# A two-helix minibinder on a Streptomyces DUF6221 protein

The starting design is a 93-residue minibinder that lays two helices across a largely helical surface of its target, a DUF6221 family protein from Streptomyces.

Target sequence: MDTLTELASFLHKRLDEQGRDAELFHELTCNRQRGCGCPCRAQLLHDLFILRDIVTHCEERIANERRNGIAWPLQSTLAFQTLKALAAPFELHPDWQDNWYP

Starting binder: NAERKILFLMGRPARKNSKAFIEFKESAEEQKDELEELKEEADGDDKEEIEEAIDEFNDFADDISKPLGGVFRRTKRLFNRLLRRFRRRRRRN

The binder's first helix runs from target Asp21 and Phe25, past the loop around Pro89, to Leu74 and Trp72. The second returns across target Leu78, Ile54 and Asp47 toward Cys40. Every structure and binding outcome described here is computed, not measured. Each step alters the parent sequence, meaning the best design so far, and is judged against it.

## The middle of the second helix

The change of binder Phe57 to Leu makes no clear difference to predicted binding. Phenylalanine rests against target Gln75 and Leu78; leucine keeps only Leu78, and binder Pro67 slips off target Ile54. The aromatic ring appears dispensable, but the parent sequence stands.

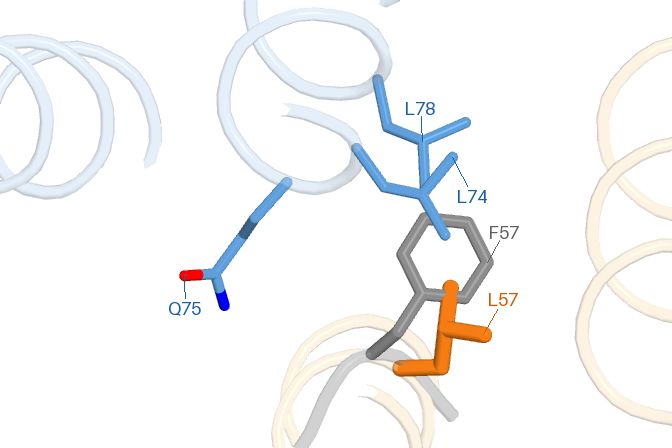
Binder Phe57 to Leu, with the old side chain gray, the new one orange, and target Leu74, Gln75 and Leu78 blue. Only one of the repeated predictions is pictured each time, with dashes for its possible hydrogen bonds; a bond that most other predictions lack is treated as absent in the text.

With binder Ile64 changed to Leu, the target is predicted to be engaged far worse than by the parent sequence. Isoleucine only grazes target Ile54, Cys58 and Thr82, yet the variant cannot be placed reliably on the target. Since leucine has the same size but branches differently, shape may matter here. Ile64 stays.

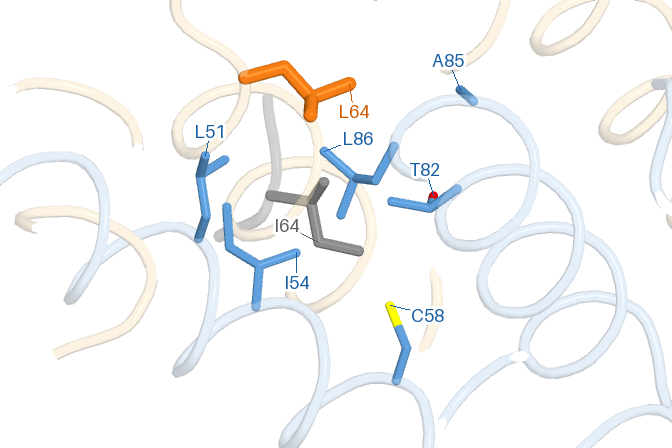
Binder Ile64 to Leu, overlaid on the parent pose beside target Leu51, Ile54, Cys58, Thr82, Ala85 and Leu86.

If binder Phe60 were changed to Met, binding would be expected to suffer severely. The ring nestles among target His57, Arg61, Leu78 and Ala79, whereas the methionine variant yields no dependable complex. A flexible chain probably cannot replace that broad, rigid face, and Phe60 is retained.

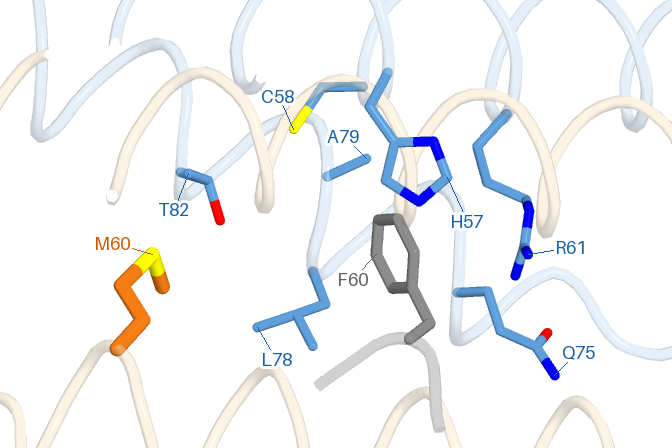
Binder Phe60 to Met, overlaid on the parent pose among target residues including His57, Arg61, Leu78 and Ala79.

## The first helix and the target's loops

Changing binder Leu35 to Phe leaves predicted binding about level with the parent sequence. The larger side chain keeps the contact with target Trp72 and also reaches Leu74. Extra nonpolar surface seems to buy little at this edge, and the change is not kept.

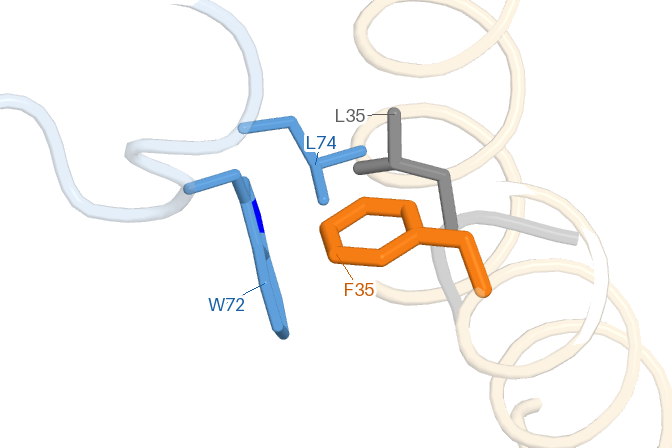
Binder Leu35 to Phe beside target Trp72 and Leu74.

With binder Arg12 changed to Trp, modelled engagement is worse. Arginine lies along target Pro89, Glu91 and Leu92 and forms a salt bridge with Glu91. Tryptophan covers Pro89, Phe90 and Glu91 but has no charge to pair. Elsewhere, binder Ile64 settles against target Thr82 while binder Ala28 leaves target Leu78. The lost salt bridge is a plausible cause, and Arg12 stays.

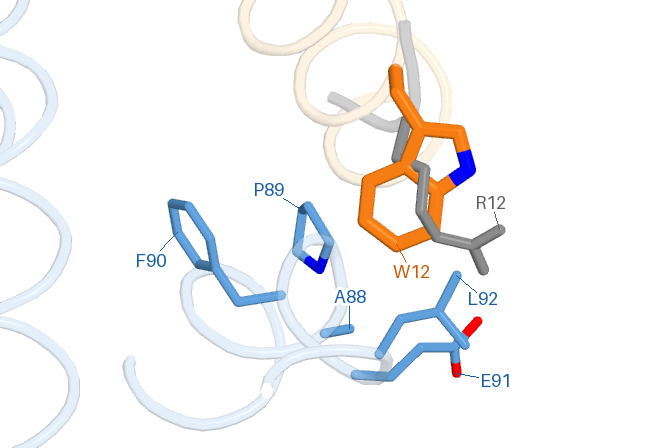
Binder Arg12 to Trp beside target Ala88, Pro89, Phe90, Glu91 and Leu92.

If binder Glu34 were changed to Ser, binding would be expected to improve. Glutamate merely brushes target Leu74, and serine has no persistent partner. Binder Ile64 gains contact with target Thr82, while binder Leu38 loses target Trp72. These contacts do not clearly explain the gain. Ser34 enters the parent sequence.

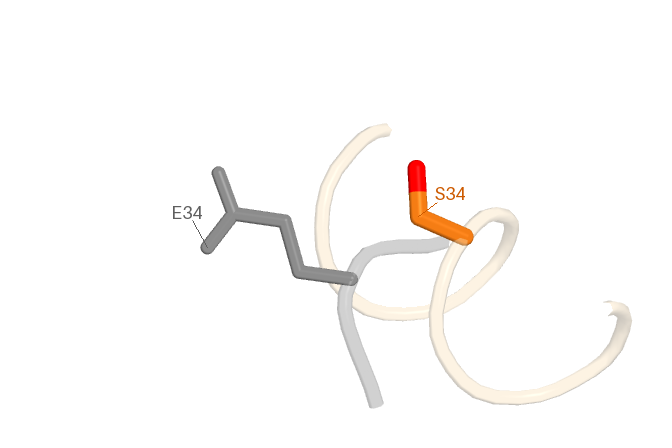
Binder Glu34 to Ser, with the earlier binder overlaid on the variant's pose and no target residue near enough to draw.

## Along the second helix

The change of binder Leu82 to His is a predicted regression. Leucine skims target Phe25; histidine instead leans on Cys40, and binder Arg89 loses target Leu28. A bulky polar ring may fit poorly here and shift the end of the helix. The change is dropped.

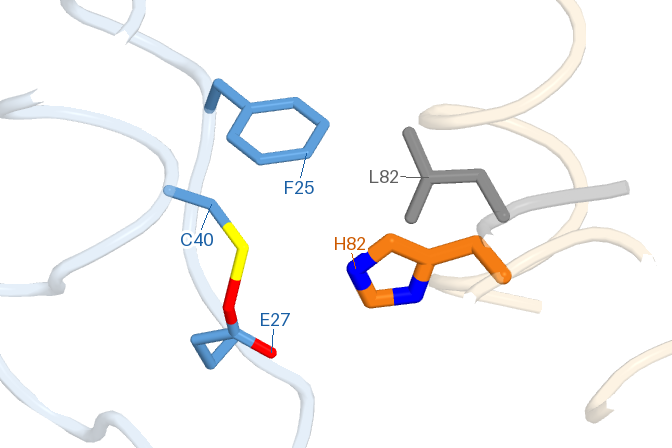
Binder Leu82 to His near target Phe25, Glu27 and Cys40.

With binder Ile64 changed to Met, predicted engagement is far poorer. Isoleucine sits against target Thr82 in the current parent, while the variant finds no trustworthy placement. The longer, unbranched chain presumably lacks the compact shape this site needs, so Ile64 again remains.

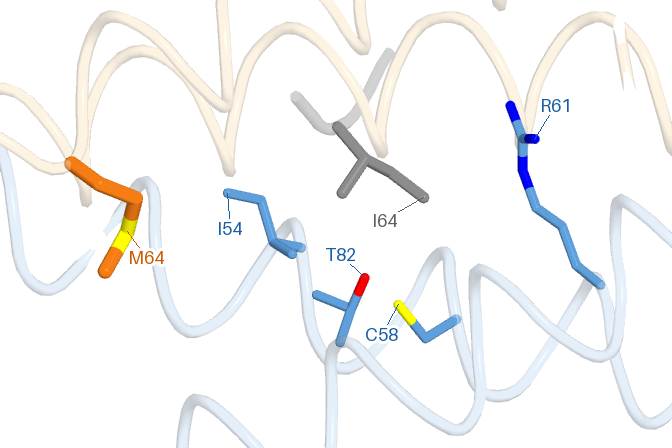
Binder Ile64 to Met, overlaid on the parent pose beside target Ile54, Cys58, Arg61 and Thr82.

If binder Ile64 were changed to Val, computed binding would likewise be badly compromised. Firm contact with target Thr82 gives way to glancing contact with Ile54, His57 and Thr82. Gains elsewhere, at target Trp72 and Gln75, do not compensate, and the change is discarded. Valine keeps isoleucine's branch point but is one carbon smaller. Taken with leucine and methionine, it suggests that this position needs both branching near the backbone and sufficient reach.

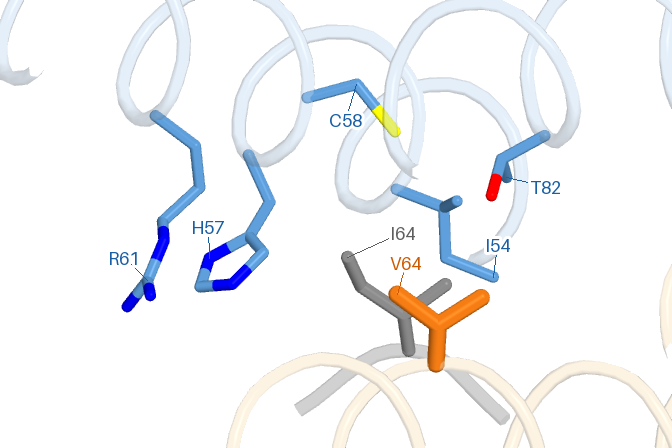
Binder Ile64 to Val beside target Ile54, His57, Cys58, Arg61 and Thr82.

Changing binder Leu82 to Ser has little predicted effect. The faint contact with target Phe25 disappears and binder Leu9 meets that ring, while contacts with target Pro89, Thr82 and Leu28 lapse elsewhere. Leu82 is kept but appears unnecessary, so the histidine penalty probably reflects what histidine introduces.

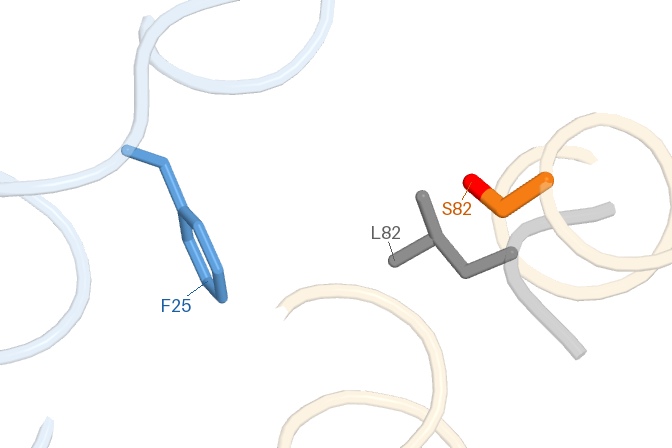
Binder Leu82 to Ser near target Phe25.

## The binder's amino end and target Phe25

With binder Ala2 changed to Leu, the target is predicted to be engaged about as well as by the parent sequence. Alanine just reaches target Phe25, whereas leucine rests on Leu24, and binder Leu38 regains target Trp72. A contact so near the chain end may be too mobile to count, and Ala2 stays.

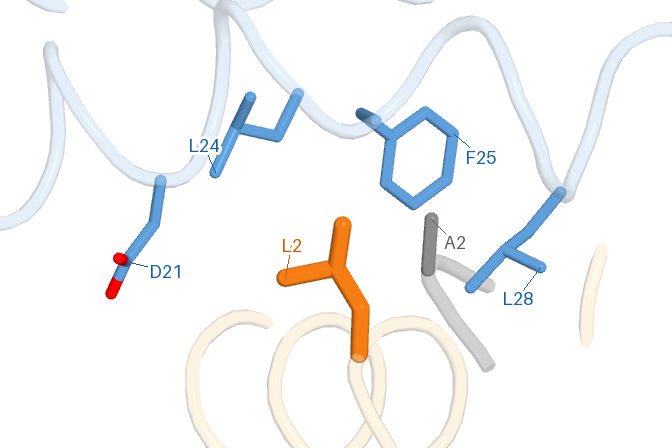
Binder Ala2 to Leu near target Asp21, Leu24, Phe25 and Leu28.

If binder Ile6 were changed to Arg, modelled binding would improve. Isoleucine touches target Phe25 and Leu44. Arginine gives up Leu44, still lies against Phe25, and hydrogen bonds to the backbone of target Leu24. Binder Met10 also meets Phe25, although contacts with target Pro89 and Thr82 are lost elsewhere. Arginine probably suits this spot because its nonpolar stem can cover the ring while its tip reaches a backbone carbonyl. Arg6 is carried forward with Ser34.

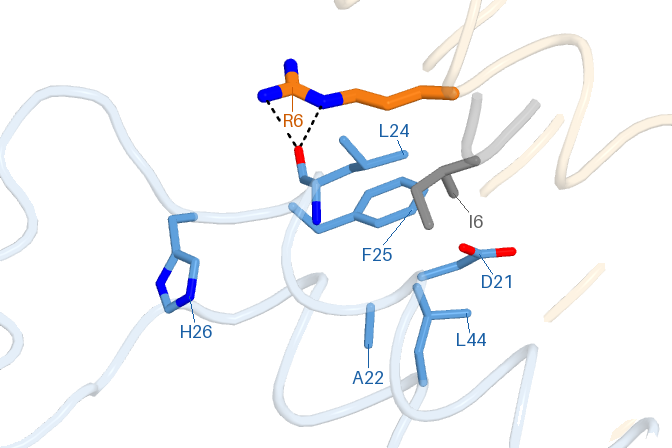
Binder Ile6 to Arg among target residues including Asp21, Leu24, Phe25 and Leu44.

## The target helix through Leu78 and Ala85

The change of binder Glu23 to Val is a predicted improvement. Glutamate hardly reaches target Pro102, whereas valine fits against both Ala85 and Pro102. Binder Leu68 gains target Leu86, while binder Leu35 and Phe60 lose target Leu74 and Gln75, respectively. A compact hydrophobic group likely matches this nonpolar patch better than a carboxylate does. Val23 joins the parent sequence.

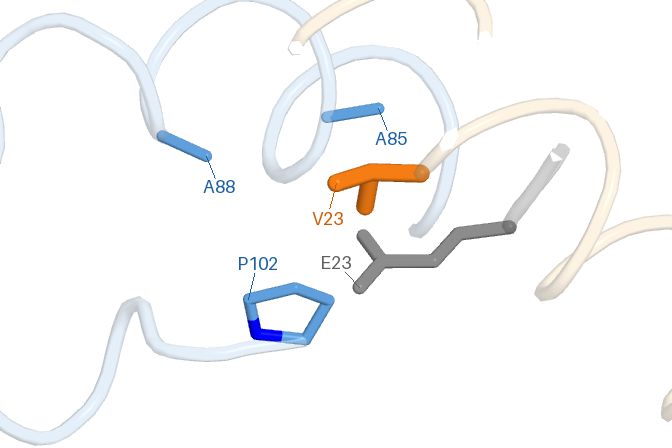
Binder Glu23 to Val beside target Ala85, Ala88 and Pro102.

With binder Phe57 changed to His, computed engagement is essentially unaltered. Either ring rests on target Leu78, though binder Gln31 loses its packing and backbone hydrogen bond to that residue. As with leucine earlier, the position seems tolerant of side chains that still cover target Leu78. Phe57 remains.

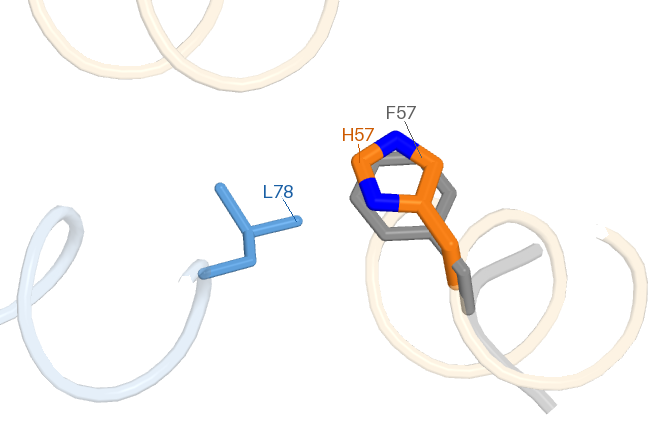
Binder Phe57 to His beside target Leu78.

If binder Gln31 were changed to Arg, binding would be expected to weaken. Glutamine hydrogen bonds to the backbone of target Ser76 and Leu78 and lies against Thr77 and Leu78. Arginine touches Leu74 and Thr77 without those bonds, and binder Lys19 loses target Pro89 and its salt bridge to Glu91. The shorter amide may fit better, although the preceding step suggests that the Leu78 bond alone is expendable. Gln31 is retained.

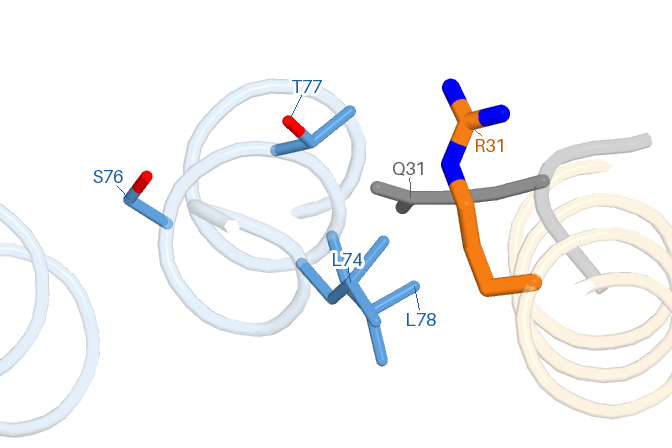
Binder Gln31 to Arg beside target Leu74, Ser76, Thr77 and Leu78.

Changing binder Pro13 to Ile together with Ala20 to Thr gives a predicted improvement on the parent sequence. Ile13 keeps proline's contact with target Leu44 and adds Gln18. Ala20 touches target Leu86 and Pro89, whereas Thr20 meets Ala85 and Leu86 and hydrogen bonds to the Ala85 backbone. Binder Leu9 gains target Asp21, while binder Lys19 and Leu68 lose their respective links to target Glu91 and Leu86. Removing proline may regularize the helix, and the hydroxyl may anchor it, but neither change can be credited alone. Both are kept.

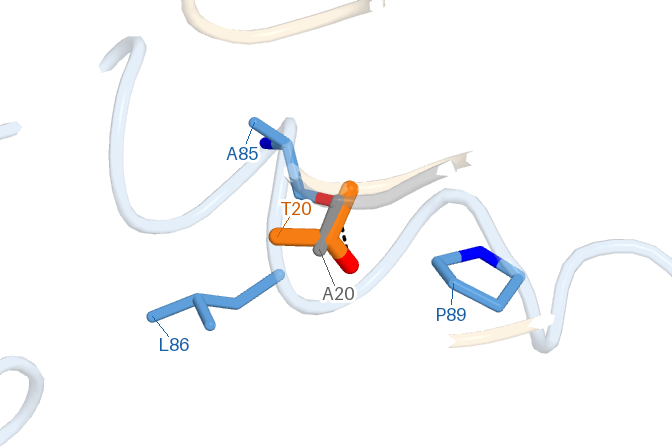
Binder Ala20 to Thr beside target Ala85, Leu86 and Pro89.

## The interface as a whole

The best design overall carries Arg6, Ile13, Thr20, Val23 and Ser34. It is predicted to bind far better than the starting design, and its interface is modelled with confidence.

Final binder: NAERKRLFLMGRIARKNSKTFIVFKESAEEQKDSLEELKEEADGDDKEEIEEAIDEFNDFADDISKPLGGVFRRTKRLFNRLLRRFRRRRRRN

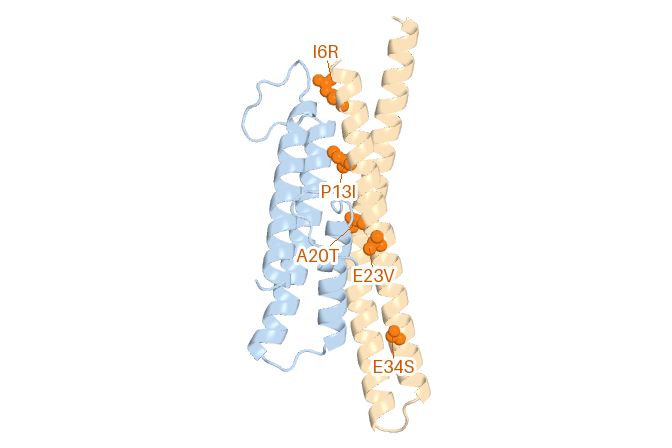
The final complex, with the target pale blue, the binder pale orange, and side chains that differ from the start shown as orange spheres.

On the binder's second helix, the predictions favor an aromatic Phe60 among target His57, Arg61, Leu78 and Ala79, and specifically isoleucine at position 64, near target Ile54 and Thr82. Even the conservative replacements tried at these positions are very costly.

On the first helix, they favor side chains that combine packing with hydrogen bonds to the target backbone: Arg6 at target Leu24 and Phe25, and Thr20 at target Ala85, the latter tested only alongside Ile13. A small hydrophobic residue suits position 23, and serine is preferred to glutamate at 34 for reasons that remain unclear.

Binder position 57 accepts leucine or histidine, and added hydrophobic bulk at 2 or 35 brings no evident benefit. The predictions argue against trading the charged Arg12 for tryptophan, replacing Gln31 with arginine, or placing histidine at 82.